Substitutions in a Nanobody Against an Imm8 Family Immunity Protein

The target is an Imm8 family immunity protein from Saccharibacillus, and the chain shown may be only one domain of it. Immunity proteins generally protect bacteria from toxins.

Target sequence: MLKPELQSFTVAQESCGEEADDFLIQIELDIGAESMQGSETFVIDVISPTRLEKTLELNETEFGRGMLITRNYDVSRVRSSIQKRLQTCSGETWAEIASNLSKYFRWEYD

The binder is a nanobody, a single antibody domain with three variable loops (CDR1, CDR2 and CDR3) on a conserved framework. Residues in both chains are numbered sequentially along the sequences shown.

Starting design: QVQLQESGGGLVQAGGSLRLSCAASGSISNINAMGWYRQAPGKQREFVAISDEGINMYAGSVKGRFTISRDNAKNTVYLQMNSLEPEDTAVYYCNVRDDDGDYWGQGTQVTVSA

Here is the predicted structure of the unmutated complex.
């Protein structure tokens, strides 16, 4: 089984409100396989419950794929949570790994 | 009981470079993460870069221009800032996390003139 490896973590956008618990952070992740060269880019939105509530006031409903919901804006803990999720996304091929990652992250080719 | 010593700020022309340093000392348990945030006048503090468990993480606005590095023997983090732009003008705060909590530096002014 090949395992995904996080090669790059970029906070691409930050949208922070006046309160500390009001944020939406877009993170770009370059993820490759342990034994291969190169990577592909995935995106996840890190959103606070307060910001999610404001989004629902506008849209009424929202699908949860590609979201990491967290109380605190803590980049290191977000990275740690993402790393733990990656450990569950192994496969025999990169195509299988990318398919598993796509359950939680938005793949740039989607 | 953790002390952070920041240095390296100042005034520089656009396109120039600066290197920030932050050394942690005192009663340090086990440093997990070291990094930098910045705050421009009238804006909220924003993430710049963190080094944690061998992973370097950057804000998209600085990626490719700024490089974070650590010297774990000295408990020191560095931020090499190249191709500076006026929009990089801010107070830069060192942030250190160990097993017991978060620690913040007093801040270092970086001013980039056009």
């Amino acid at each position: 089984m090949l395992k995904p490896e996080l090669q790059s973590f970029t906070v691409a956008q930050e949208s922070c409100g006046e309160e500390a618990d009001d944020f939406l952070i877009q993170i770009e992740l370059d993820i490759g396989a342990e034994s291969m060269q190169g990577s592909e880019t995935f995106v996840i939105d890190v959103i606070s419950p307060t910001r999610l509530e404001k989004t629902l006031e506008l849209n009424e409903t929202e699908f949860g794929r590609g979201m990491l919901i967290t109380r605190n804006y803590d980049v290191s803990r977000v990275r740690s949570s993402i790393q733990k999720r990656l450990q569950t996304c192994s496969g025999e091929t990169w195509a299988e790994i990318a398919s598993n990652l796509s359950k939680y992250f938005r793949w740039e080719y989607d | 009981q953790v002390q952070l010593q920041e240095s390296g700020g100042g005034l520089v022309q656009a396109g120039g470079s600066l290197r920030l340093s932050c050394a942690a000392s005192g009663s340090i348990s086990n440093i997990n993460a070291m990094g930098w945030y910045r705050q421009a006048p009238g804006k909220q503090r924003e993430f710049v870069a963190i080094s944690d468990e061998g992973i370097n993480m950057y804000a998209g606005s600085v990626k490719g221009r700024f490089t974070i590095s650590r010297d774990n023997a000295k408990n020191t983090v560095y931020l090499q800032m190249n191709s500076l732009e006026p929009e990089d003008t801010a107070v830069y705060y060192c942030n250190v996390r160990d097993d017991d909590g978060d620690y913040w530096g007093q801040g270092t002014q970086v001013t980039v003139s056009a």

Structures and outcomes alike came from computation; nothing here was measured at the bench. In the starting model, the nanobody sat mainly on its CDR2 and the framework beside it. Binder D52 hydrogen-bonded to target S76 and formed a salt bridge with target R79, which binder E53 also paired with. Binder I55 and M57 lay against R79, and M57 also met target F9. Backbone hydrogen bonds joined binder Y58 to target F9 and V11, and binder G60 to V11. On the framework, Q44 hydrogen-bonded to the backbone of target G17, F47 covered target V11 and V75, and K63 reached target S8 and T10. From CDR3, binder R97 formed a salt bridge with target D74. Each candidate below altered the working design, meaning the best design so far.

1. The candidate carried D52H, a substitution in CDR2. It was flagged for a probable, large loss of affinity, and the working design stayed as it was. D52 had given the binder a hydrogen bond to target S76 and a salt bridge with target R79. H52 could not be placed with confidence, so its own contacts cannot be read. A likely reason is charge: histidine lacks the full negative charge that aspartate offers to an arginine.

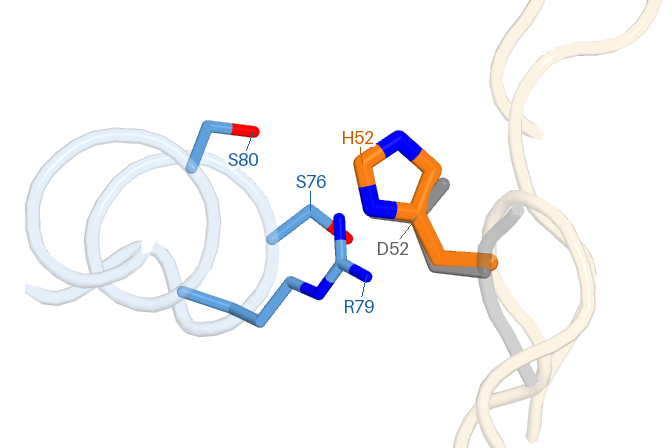
Close-up of D52H, with the old side chain in gray, the new one in orange, and target residues S76, R79 and S80 in blue. Dashes in these pictures mark polar contacts in a single prediction; some don't hold up in repeat predictions, and the text doesn't count them.

2. The next candidate carried Y58R, near the end of CDR2. Binding was predicted to deteriorate against the working design, which was kept. The backbone hydrogen bonds from position 58 to target F9 and V11 survived. The losses came at neighboring K63, which gave up both its hydrogen bond to target T10 and its packing there. Arginine and lysine are both positively charged, so repulsion between them may have disturbed K63, though this is only an inference.

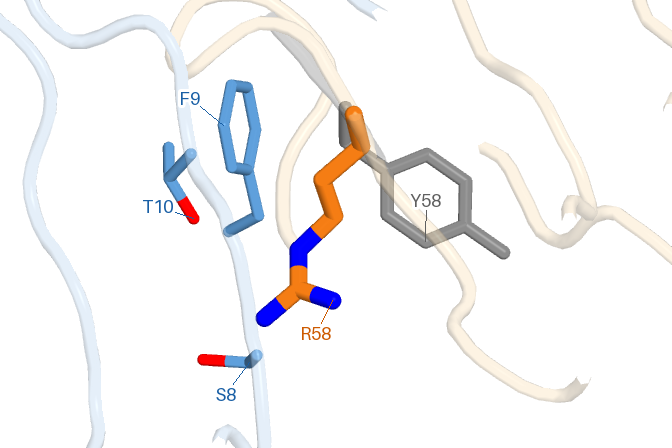
Close-up of Y58R beside target residues S8, F9 and T10.

3. This candidate carried A33R, in CDR1. Its interface with the target was judged likely to be much worse than that of the working design, which went forward unchanged. A33 was a small residue lying near target S76 with only marginal contact. The model gave no reliable position for R33. Size offers a plausible explanation: a long, charged side chain had to fit where a single methyl group had been.

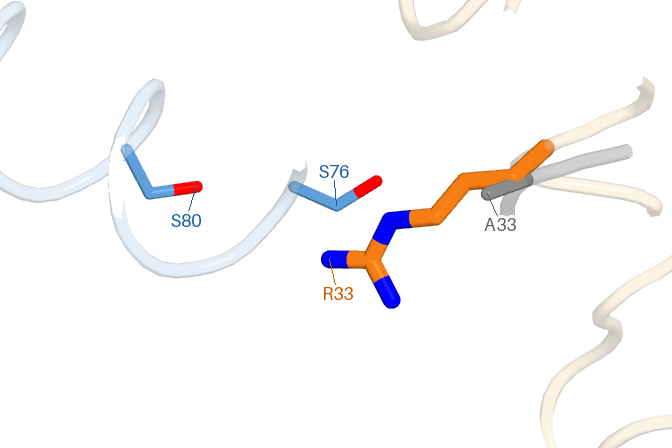
Close-up of A33R, with target residues S76 and S80.

4. Position 58 was altered again, this time by Y58S. Relative to the working design, the substitution was predicted to make the interaction weaker, so it was not adopted. Y58 had been joined to target F9 and V11 through its backbone, and S58 had no dependable placement from which to judge whether those bonds remained. Serine is uncharged, so repulsion cannot be the general explanation at this position. What arginine and serine share is the loss of tyrosine's aromatic ring, which may matter even though the listed contacts run through the backbone.

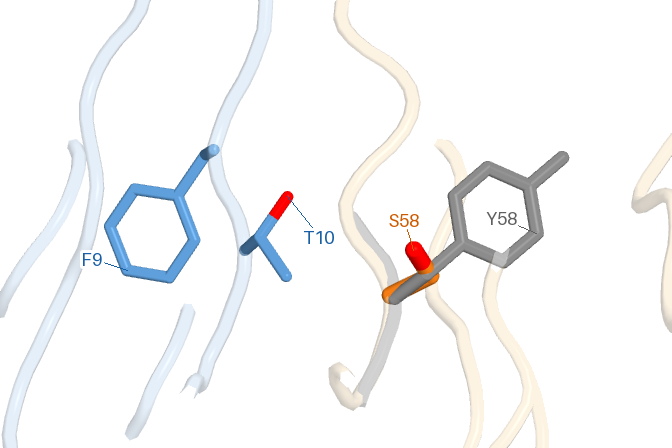
Close-up of Y58S, with target residues F9 and T10.

5. The candidate carried N56G, in the middle of CDR2. Interaction with the target was expected to be disfavored, and the working design was retained. N56 had made only glancing contact with target F9, and G56 could not be positioned confidently. So slight a contact does not account for the predicted loss, and the cause is best left open.

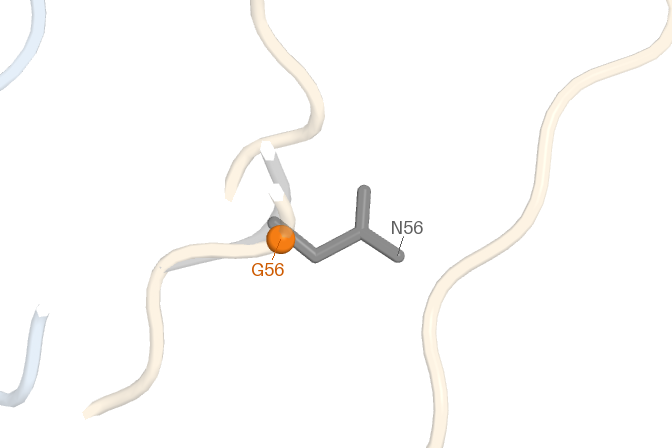
Close-up of N56G, where no target residue is close enough to be drawn.

6. At position 52 the substitution was now D52S. The prediction flagged a possible loss of affinity, and the working design stood. Here the new residue could be followed: S52 lay against target Y73 and V75 and hydrogen-bonded to the backbone of V75. The binder, however, had settled in a different pose, and the contacts of D52 with target S76 and R79 were gone. Serine is polar but uncharged, so it could not replace the salt bridge to R79, which probably contributed to the result.

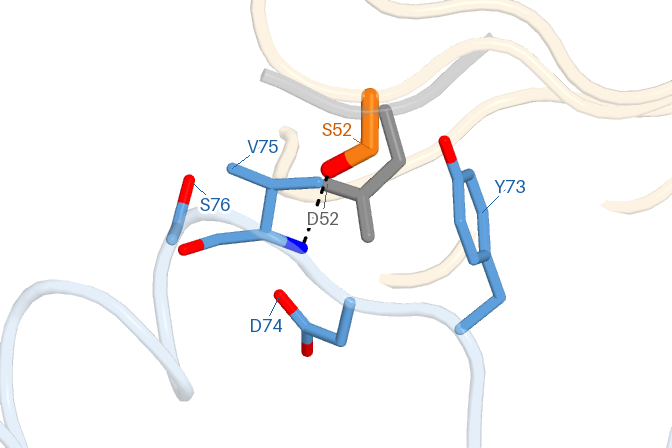
Close-up of D52S, with the old binder laid onto the new pose and target residues Y73, D74, V75 and S76 shown.

7. This candidate carried I55A, in CDR2. Binding was predicted to deteriorate sharply against the working design, which was kept. I55 had rested against target R79, whose long side chain offers a surface for nonpolar contact. A55 had no trustworthy placement. Alanine is also nonpolar but much smaller, so the likely cost was lost contact surface.

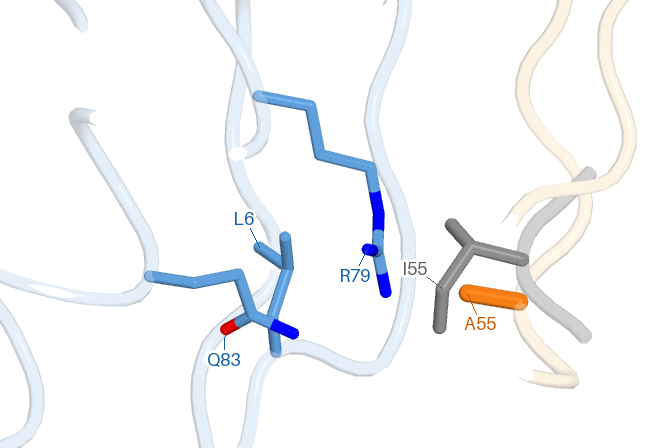
Close-up of I55A, with target residues L6, R79 and Q83.

8. A further substitution at position 52 was D52G. The resulting interface was judged likely to be far worse than that of the working design, and the candidate was set aside. Glycine has no side chain with which to keep the hydrogen bond to target S76 or the salt bridge with target R79, and the model could not place G52 reliably. Histidine, serine and glycine differ in size and polarity, but none carries aspartate's full negative charge, which fits the inference that R79 calls for an acid here.

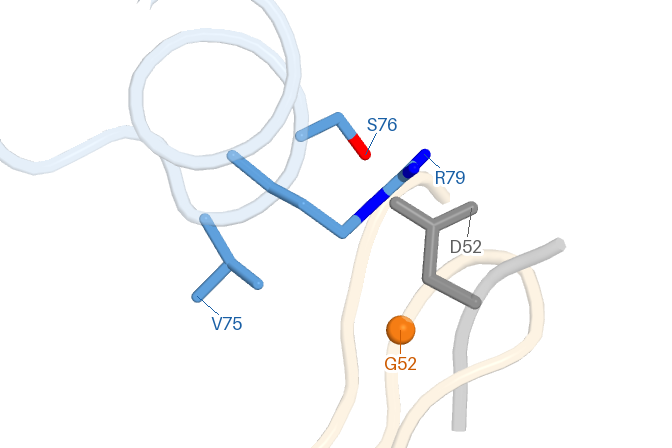
Close-up of D52G, with target residues V75, S76 and R79.

9. The candidate carried M57F, in CDR2. It was predicted to make the interaction with the target much weaker, and the working design was unchanged. M57 had lain against target F9 and R79. No confident position was found for F57. Both residues are hydrophobic, so lost greasiness is an unlikely cause; phenylalanine's rigid ring may simply fit less well than methionine's flexible chain.

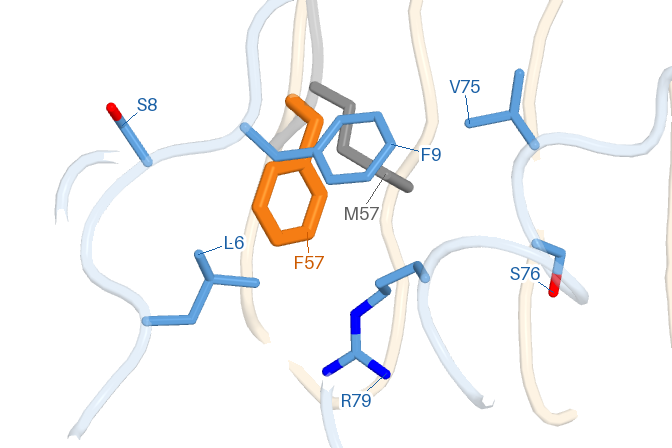
Close-up of M57F, with target residues L6, S8, F9, V75, S76 and R79.

10. At the neighbor of D52, the substitution was E53G. Interaction with the target was expected to be strongly disfavored, and the working design was retained. E53 had formed a salt bridge with target R79. G53 had no dependable placement, and glycine has no charged group to offer in any case. Losing that negative charge is the simplest explanation.

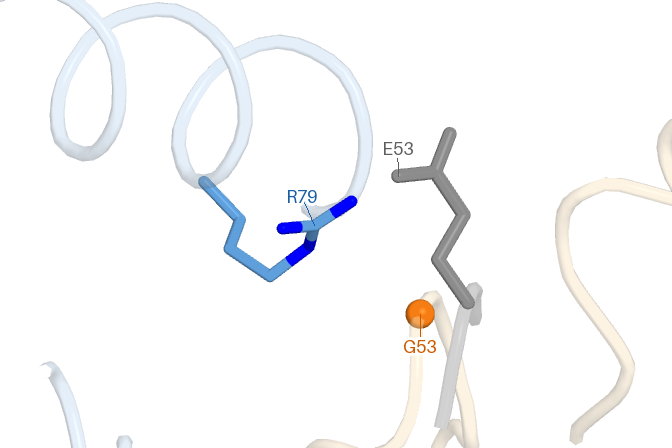
Close-up of E53G, with target residue R79.

11. The candidate carried N32Y, in CDR1. It was flagged for a possible gain in affinity, and it became the working design. N32 had made no lasting contact with the target. Y32 lay against target S76 and R77 and hydrogen-bonded to R77. Elsewhere, binder Q44 gained packing on target C16 and a hydrogen bond to its backbone, while the backbone of binder F47 gained a hydrogen bond to target E14. Tyrosine is larger than asparagine and pairs an aromatic ring with a polar hydroxyl, which probably let CDR1 join the interface.

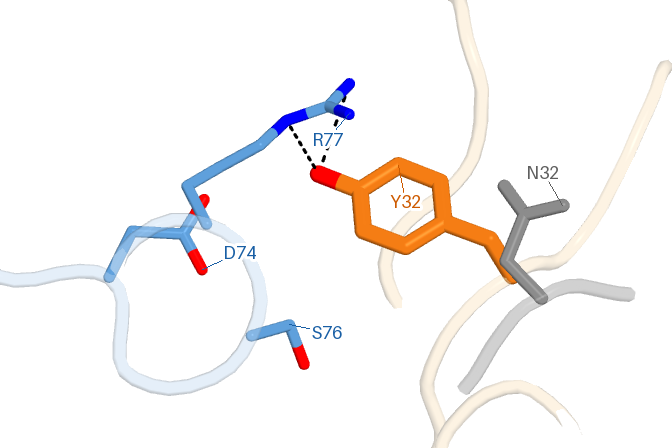
Close-up of N32Y, with target residues D74, S76 and R77.

12. On that background, position 55 was altered by I55L. Binding was predicted to improve over the working design, and the substitution was carried forward. I55 had touched only target R79, whereas L55 reached target L6 and F9 as well. A hydrogen bond from D52 to target S76 also appeared. Leucine and isoleucine are equally large, so the gain may come from leucine's different branching, which seems to suit this greasy patch.

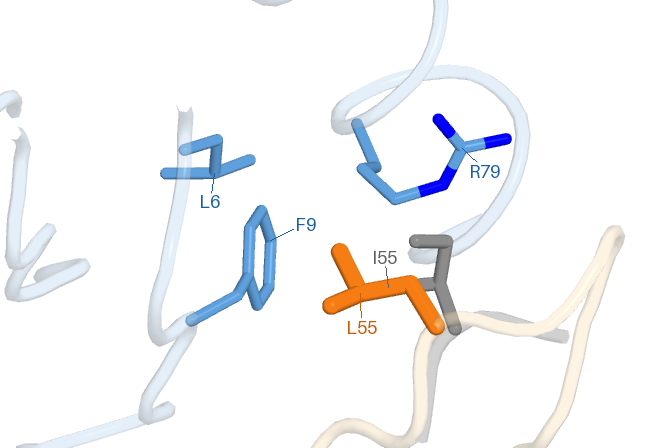
Close-up of I55L, with target residues L6, F9 and R79.

13. The newly introduced tyrosine was then replaced by Y32W. The interface was judged likely to be far worse than that of the working design, which kept its tyrosine. Y32 had hydrogen-bonded to target D74 and R77 and lain against S76 and R77; W32 kept only the packing on S76. Binder Q44 also lost its hydrogen bond to the backbone of target C16, D52 its packing on S76, and R97 a hydrogen bond to the backbone of target Y73. Tryptophan is aromatic but bulkier and has no hydroxyl, so a ring alone was probably not enough.

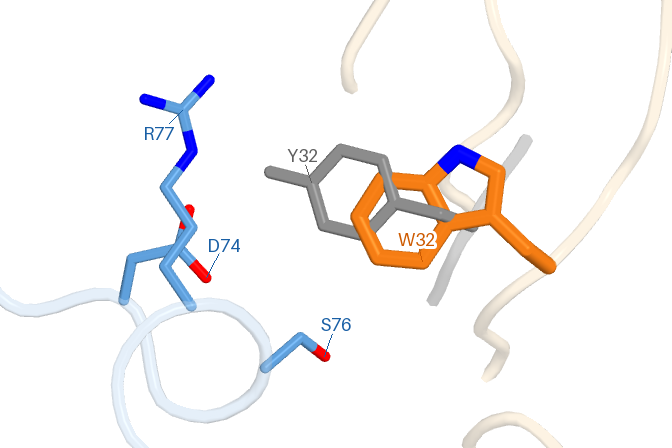
Close-up of Y32W, with target residues D74, S76 and R77.

14. The candidate carried E53D, in CDR2. Relative to the working design, it was predicted to make the interaction neither stronger nor weaker, and it was not adopted. In this working design E53 no longer held a steady contact with the target, and D53 made none either. The substitution also preserved the negative charge, so little change would be expected.

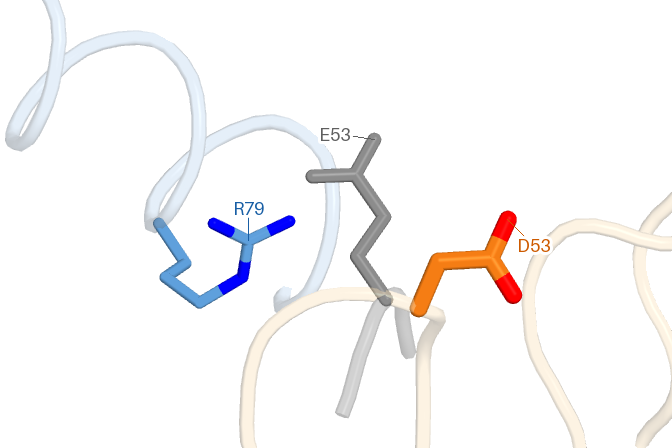
Close-up of E53D, with target residue R79.

15. D52S was tried again, now alongside Y32 and L55. Interaction with the target was expected to be strongly disfavored, and the working design stayed in place. S52 again lay against target Y73 and V75 and hydrogen-bonded to the backbone of V75, as the binder shifted its pose. D52's contacts with target S76 and R79 were lost, as were Y32's hydrogen bond to D74 and its packing on S76 and R77. The missing negative charge remains the likeliest root of the change.

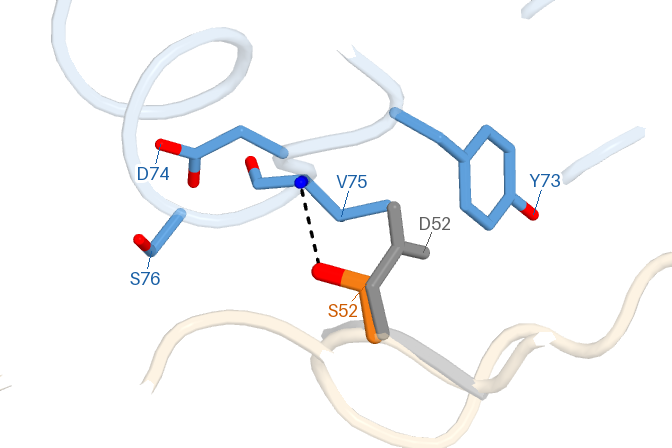
Close-up of D52S in the later background, with the old binder laid onto the new pose and target residues Y73, D74, V75 and S76 shown.

16. The candidate carried L55M, in CDR2. It was flagged for a possible gain in affinity and became the working design. L55 had lain against target L6, F9 and R79; M55 kept all three and added target S8. Binder Y37, on the framework, also came to rest on target Y73. Methionine's long, unbranched, flexible chain probably helped it to cover more of the surface.

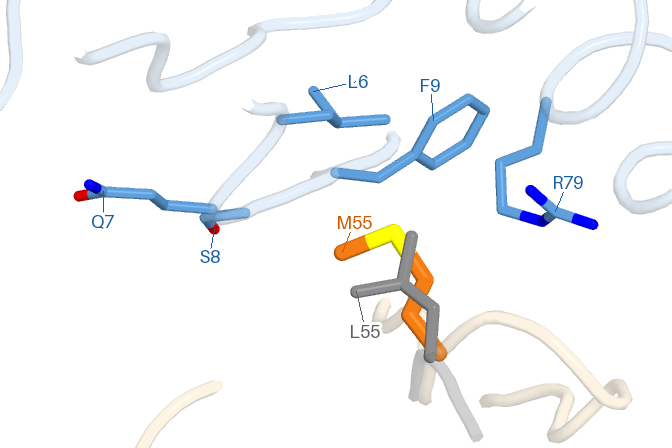
Close-up of L55M, with target residues L6, Q7, S8, F9 and R79.

The last working design was the best overall, and was predicted to bind far better than the starting design. It differs from the start at two positions, with tyrosine at 32 and methionine at 55.

Final design: QVQLQESGGGLVQAGGSLRLSCAASGSISNIYAMGWYRQAPGKQREFVAISDEGMNMYAGSVKGRFTISRDNAKNTVYLQMNSLEPEDTAVYYCNVRDDDGDYWGQGTQVTVSA

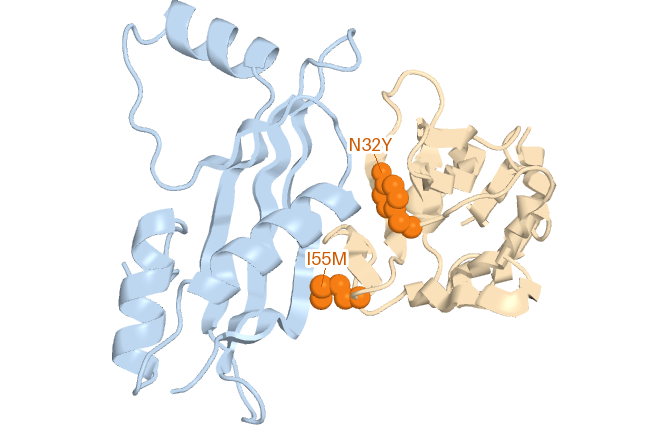
The whole final complex, with the target in pale blue, the binder in pale orange, and the side chains that differ from the start as orange spheres.

What does this target want from a binder? The predictions favor an acid at binder position 52, facing target S76 and R79: histidine, serine and glycine all fared worse there. At position 55 they favor a long, flexible, nonpolar side chain over target L6, S8, F9 and R79, with methionine ahead of leucine, leucine ahead of isoleucine, and alanine poor. Methionine also suits position 57, where phenylalanine did badly. At position 32, tyrosine is favored for combining packing with hydrogen bonds to target D74 and R77, which tryptophan did not reproduce.

Tyrosine is preferred at position 58 over arginine or serine, though the contacts do not fully show why. Position 53 is less certain: glycine was costly in the starting design, while aspartate matched glutamate later, so keeping an acid is the cautious choice. The predictions also advise against a bulky charged residue at position 33 and against glycine at position 56. Binder Q44, F47, G60, K63 and R97 contribute contacts in the final model, but none was varied, so their individual importance remains untested.